Mutations in a minibinder against bacterial initiation factor IF-3

Translation initiation factor IF-3 helps the bacterial ribosome begin protein synthesis. It was the target for a helical minibinder of 65 residues.

Target sequence: MARNPRPPKKFDRRPPPDAHRINDRIQVPQVRLISETGEQLGVLATREAIRIAEERNLDLVEVAATAKPPVCKLMDYGKFKYKEQKKEAEARKKRSETTIKELRLRYNTDTGDLDIKLKKAREFLGDGDKVKFSMRFRGREIVYQEAGFEKLKLIAEQLSDVSEIDDQSPTGGRQIHMVLAPAKKSAAKQ

Starting binder: GEEEIERMLDDMIQFLNFMINNLEEQEEEKGKNKKDKKKKIEKIIENAIEIFEEMFEEIIKAISQ

Predicted starting complex, target first:
């Protein structure tokens, strides 16, 4: 899908400022040159480094500006930028695709109902979703809040093979919750 | 000052990113002898470490001033 073009500045043929200086924007007298394959070609006059880049149909990219002399590398900068943009887009997509599945409990949830919710939690965690356990207290039920928190802690322990604690509510509210995230590595068992 | 040191640290991070991309390109390259690919990867790492150490020394000098 093509991106909408930015409104150009008046008669501006330059690309938007990049994080890196390339080719003619590198105005220091000398650079340490790294080839496209990662080999050091030594310290060269910048004009010579640009000439080498042109001969190889590559860009001269400043990869370490604060080095003395600055370090430059031969590469296809357009390809590099495309890969970086793709990586950022994929990372952004993963954050937006992460969902949190809520499983509601009561302080008096019986063992059968709890087992059903634990089974669902393992399924959601296996699919890569976060699971939020929440428990609401009404009226005088607030006196059971500490027992409720202990129940959530036990649930986290039972799911510790496939999850890790991502967030917990403070005590003192009318509702408590705990968010479990999938473990970074696959569980070896169960 | 602190702004110079922050710029130097940012520069080190950017340099590492370029070297990681270079390593990824070498690993993805097909049709190459496995021994030759390993030798290239080792050379890239050696060069990256050398330059990284030089940049780190410059940061240490800047802090000491």

The target site centred on strands bearing the nonpolar I34, V63, V71 and M75 alongside R32 and K73. Around them lay loops containing H20, T37 to Q40 and A65 to K68, and a helix presenting F80, K83, E84 and K87. All structures and changes in binding described here came from computation, with no measurement to confirm them. Mutations were made in the binder, and each mutant was compared with the parent sequence, meaning the best design up to that point.

1. The first mutant combined F18N, N21G and E25D. F18 had packed against target H20, V61, V63, M75 and F80, N21 had rested on F80, and E25 had grazed K83. Predicted binding was greatly reduced, and the parent was kept. No reliable bound arrangement emerged. A polar amide probably suited the largely nonpolar patch poorly, and glycine may have loosened the first helix, but these effects were not separated.

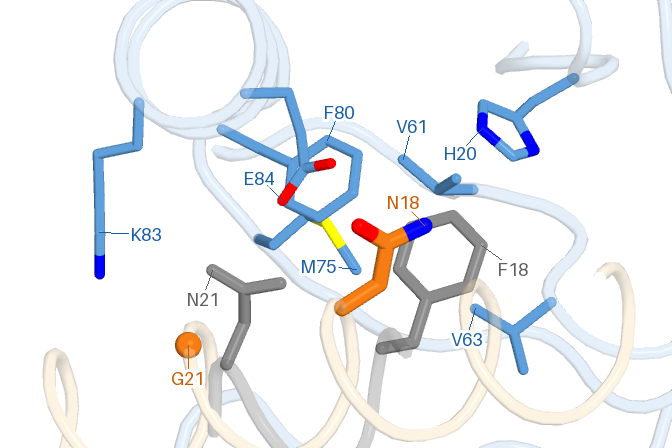
F18N and N21G overlaid on the parent's pose near target H20, V63, M75 and F80, with old side chains gray, new ones orange and target residues blue. Here and below, any dashes link polar atoms that lie close in one sampled model; the text follows the consensus of the predictions, so the two can differ.

2. D11E, N17K and I44V were introduced together. D11 had hydrogen-bonded to the backbone of target A65 and T66 and to the T66 side chain, N17 had bonded to E84, and I44 had leaned on G38. This mutant was predicted to bind worse and was dropped. E11 retained only the T66 backbone bond, while K17 and V44 scarcely reached the target. Glutamate may have been too long to fit the loop as aspartate did, although the other losses could also have mattered.

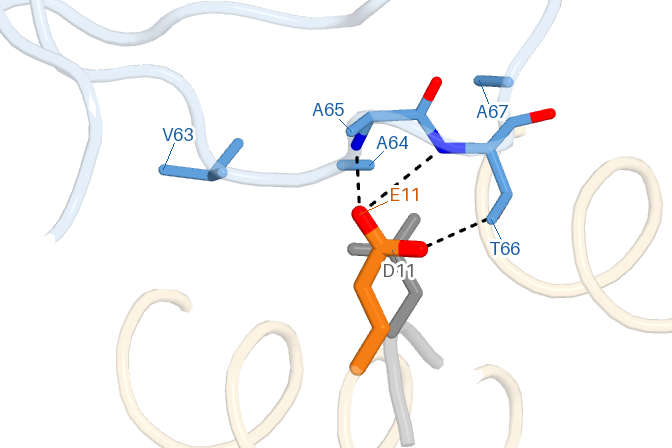
D11E beside target A64, A65 and T66.

3. Next came R7I, D11G and E58T. R7 had brushed target T66, D11 had gripped the same loop, and E58 had formed a salt bridge with K68. Computed binding went down sharply, so none was retained. The complex could not be modelled with confidence. Glycine has no side chain to accept the loop's hydrogen bonds, which made D11G a likely, though unproven, cause.

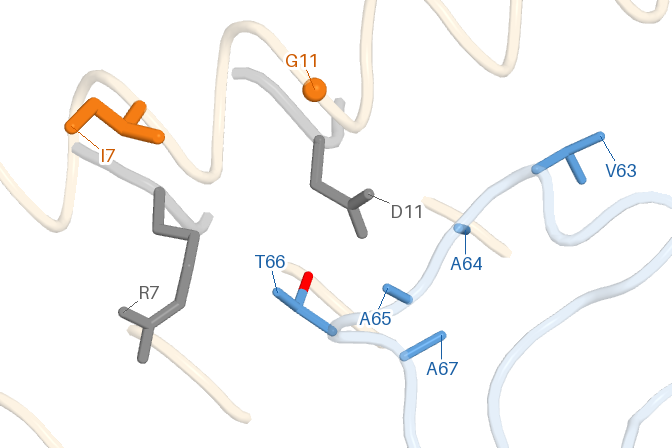
D11G and R7I, superimposed on the parent's pose, beside target V63 to A67.

4. I51V alone shortened a side chain on the second helix that had packed against target R32, I34 and V71. The mutant was predicted to bind more weakly, and isoleucine stayed. Valine reached only V71, suggesting that the extra carbon of isoleucine was needed to span this part of the sheet.

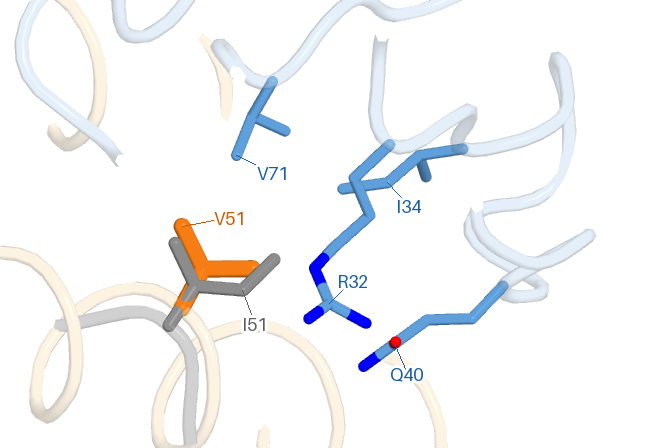
I51V among target R32, I34, Q40 and V71.

5. N47S changed a residue that had hydrogen-bonded to the backbone of target G38 and lain against Q40. Predicted binding was improved, and this mutant became the parent sequence. Serine kept both contacts. Elsewhere, binder I51 gained packing on target Q40 and binder N22 a hydrogen bond to K73, while binder E58 drew away from K68. The smaller side chain perhaps let the helix settle closer to the G38 loop.

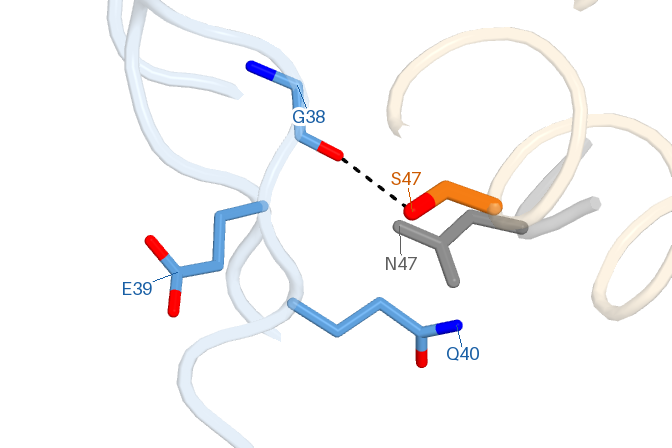
N47S beside target G38, E39 and Q40.

6. D11T was combined with E28N and E50Y. D11 had bonded to target A65 and T66, E28 had lightly touched K83, and E50 had hydrogen-bonded to Q40. The predicted effect was strongly negative, leaving the parent in place. No trustworthy pose was obtained. Threonine, branched and uncharged, was probably a poor substitute for the carboxylate at the loop, though the bulky tyrosine may have contributed.

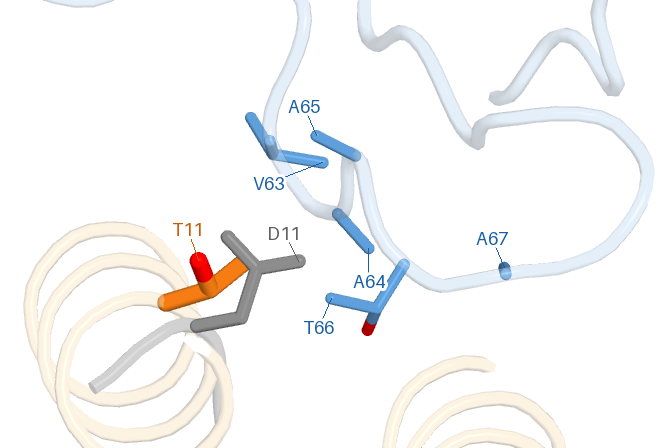
D11T with target residues V63 to A67.

7. This mutant carried F15L, E24I and K40V. F15 had packed on target I34, V63 and A64, E24 had paired with K87, and binder K40 had skimmed T37. Predicted binding was essentially unchanged, and the mutations were not kept. L15 met the sheet only lightly, I24 had no stable contact, and V40 grazed target E39. New packing by binder F18 on K73 and binder N22 on T37 and G38 may have offset the losses.

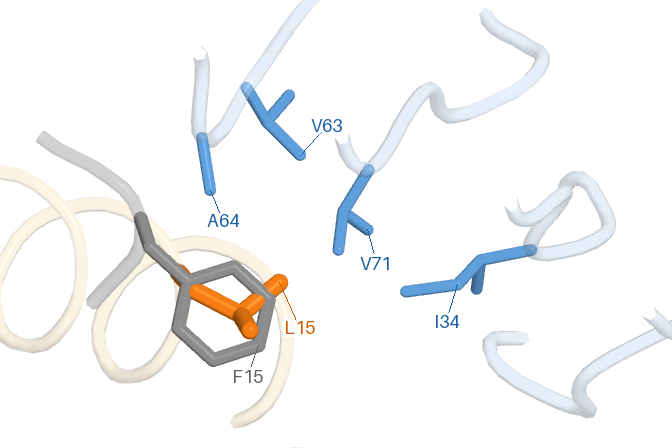
F15L facing target I34, V63, A64 and V71.

8. F15L appeared again, now with E25R and E58A. F15 had covered target I34, V63 and A64, whereas E25 and E58 had made only glancing contact with K83 and K68, respectively. The mutant was predicted to bind much worse and was discarded. L15 sat as before, A58 lost touch with the target, and R25 lay close to the positively charged K73 and K83. Since F15L had been tolerated in mutant 7, charge repulsion was a plausible explanation, although E58A could not be excluded.

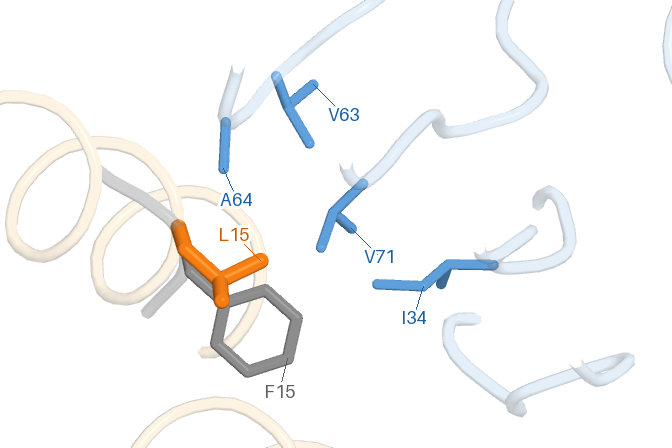
F15L in this mutant, near target I34, V63 and V71.

9. K40R, E54I and E58Q all fell on the second helix. Binder K40 had been at the edge of target T37, E54 had formed a salt bridge with R32, and E58 had only just reached K68. Computed binding went up, and all three entered the parent sequence. R40 packed on T37, and Q58 packed on A67 and hydrogen-bonded to the K68 backbone, as its amide can do by donating a hydrogen. These gains apparently outweighed the lost salt bridge, for I54 hardly met R32. No single mutation could be credited.

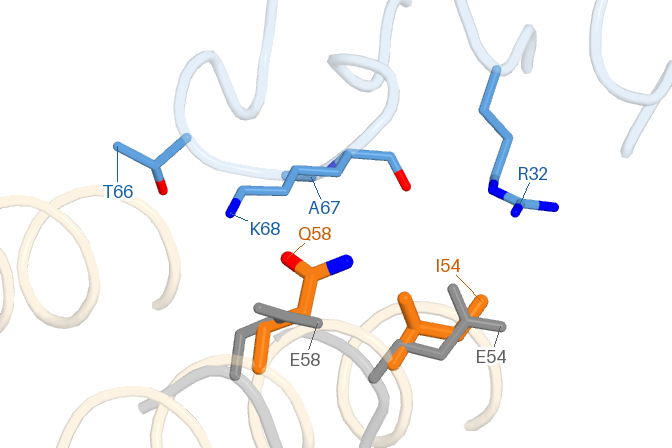
E58Q and E54I with target R32, T66, A67 and K68.

10. K43R exchanged one basic residue for another where lysine had packed on target E39. There was no appreciable change in predicted binding, so lysine remained. Arginine touched G38 as well as E39, but this added surface evidently counted for little.

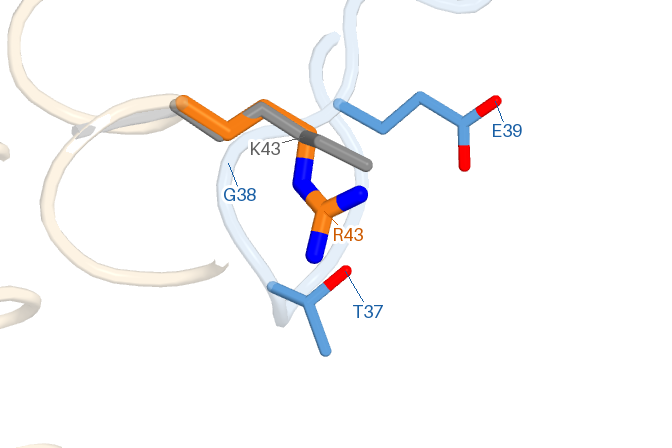
K43R next to target T37, G38 and E39.

11. D10R, F18V and N22S were tested together. D10 had made no lasting target contact, and F18 had packed on target H20, V61, V63, M75 and F80. N22 had bonded to K73 and the E36 backbone. The mutant was predicted to bind more tightly and became the new parent. R10 stayed clear of the target, V18 still packed on V63 and F80, and S22 kept the K73 bond. Binder E25 gained a salt bridge with K83. Smaller side chains may have let the helix seat better, with valine preserving the nonpolar character that asparagine lacked in mutant 1, but the individual contributions were unresolved.

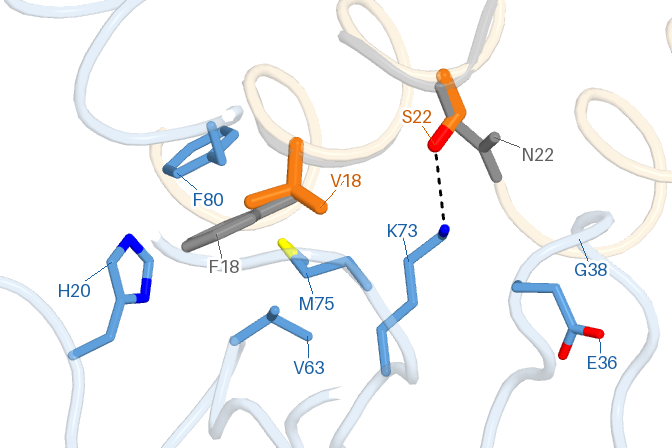
F18V and N22S near target H20, E36, V63, K73, M75 and F80.

12. N17P replaced the asparagine that had hydrogen-bonded to target E84. Predicted binding was reduced, and the parent stood. Proline only brushed F80 and E84, while binder Q14 lost its hold on H20 and binder Q58 its bond to the K68 backbone. Proline cannot donate a hydrogen bond and tends to bend helices, which could explain both the local and the distant losses.

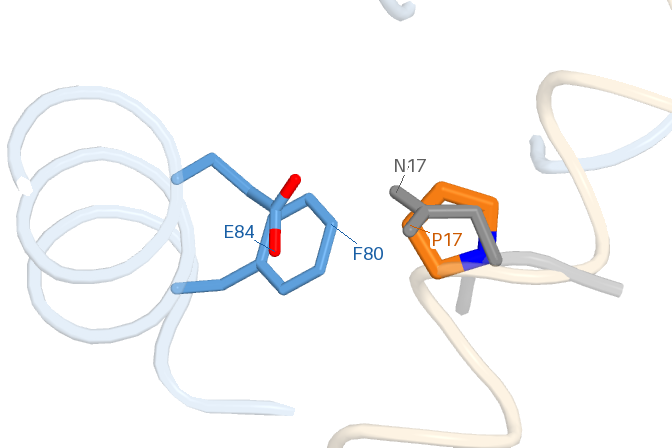
N17P opposite target F80 and E84.

13. R7Y, D11H and E25D followed. R7 had been in faint contact with target T66, D11 had bonded to A65 and T66, and E25 had paired with K83. The predicted effect was negative, and the mutant was set aside. Y7 packed on T66 and D25 preserved the salt bridge, but H11 lay against the loop without hydrogen-bonding to it. As with the other replacements of D11, packing seemed unable to stand in for those bonds.

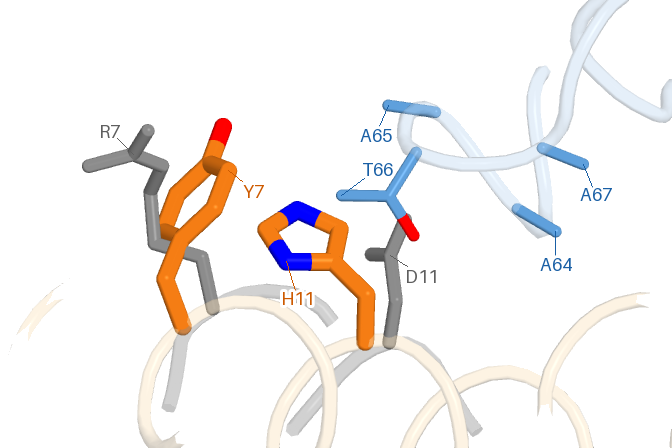
D11H and R7Y along target A64 to A67.

14. R7E and N21D were joined by K43R. R7 had grazed target T66, N21 had packed on F80 and bonded to E84 and K87, and K43 had rested on E39. Computed binding stayed about level, and the parent was retained. E7 packed on T66 and R43 formed a salt bridge with E39, whereas D21 only skirted K83 and K87. Gains and losses may have cancelled.

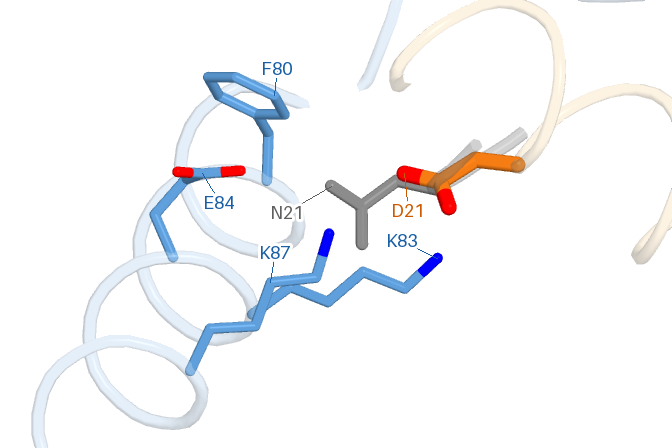
N21D near target F80, K83, E84 and K87.

15. M8Y and F15Y were combined with N21D. M8 had packed on target T66, F15 on I34 and V63, and N21 had engaged F80, E84 and K87. Predicted binding fell steeply, and none was adopted. Y8 still touched T66, Y15 packed on I34 and V71 instead of V63, and D21 paired with K87 but approached the like-charged E84. Because N21D had been tolerated in mutant 14, the tyrosines were suspect. A hydroxyl at position 15 may have suited the nonpolar sheet poorly, though the contacts did not settle the cause.

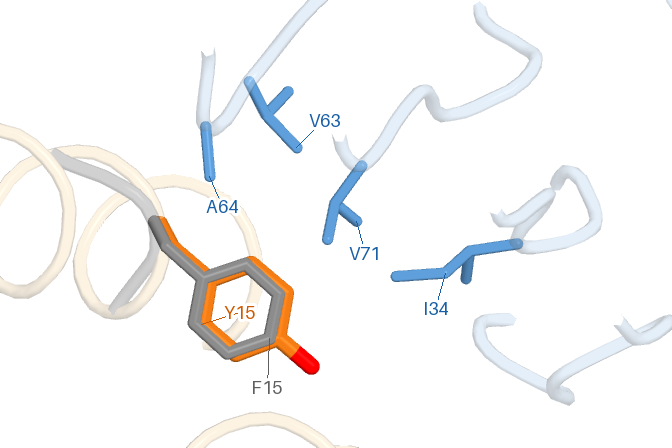
F15Y over target I34, V63, A64 and V71.

The best design was mutant 11, carrying D10R, F18V, N22S, K40R, N47S, E54I and E58Q. It was predicted to bind far better than the starting binder, with a confidently modelled interface.

Final binder: GEEEIERMLRDMIQFLNVMINSLEEQEEEKGKNKKDKKKRIEKIIESAIEIFEIMFEQIIKAISQ

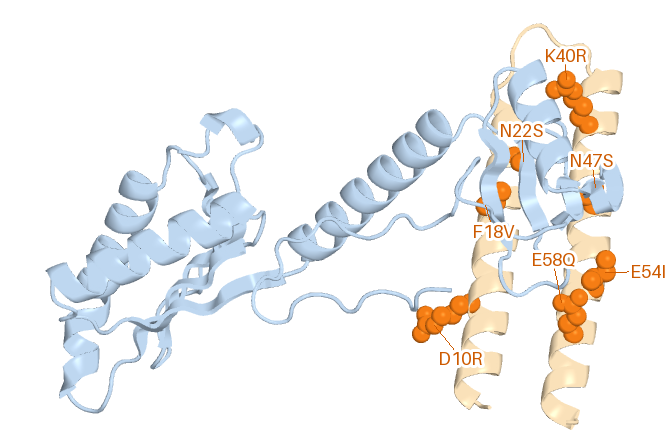
The final complex, with the target pale blue, the binder pale orange and side chains that differ from the start as orange spheres.

The predictions favored nonpolar binder side chains over the target's sheet, with polar partners around its rim. Isoleucine at 51 was preferred to valine against target R32, I34 and V71. Position 15 accepted phenylalanine or leucine, and valine sufficed at 18 against V63 and F80. Aspartate at 11 appeared to anchor the target's A65 and T66 loop, since every mutant replacing it fared worse, though always alongside other mutations.

At the rim, the predictions favored serine at binder position 47 against the target's G38 backbone. As parts of combinations, they also favored serine at 22 by K73 and glutamine at 58 by the K68 backbone. Asparagines at 17 and 21 and an acidic residue at 25 complemented the target helix carrying K83, E84 and K87, while the salt bridges from binder positions 24 and 54 appeared dispensable. Proline at 17 was disfavored, and mutants with glycine in the first helix, asparagine at 18, tyrosines at 8 and 15, or a positive charge at 25 were all predicted to bind much more weakly.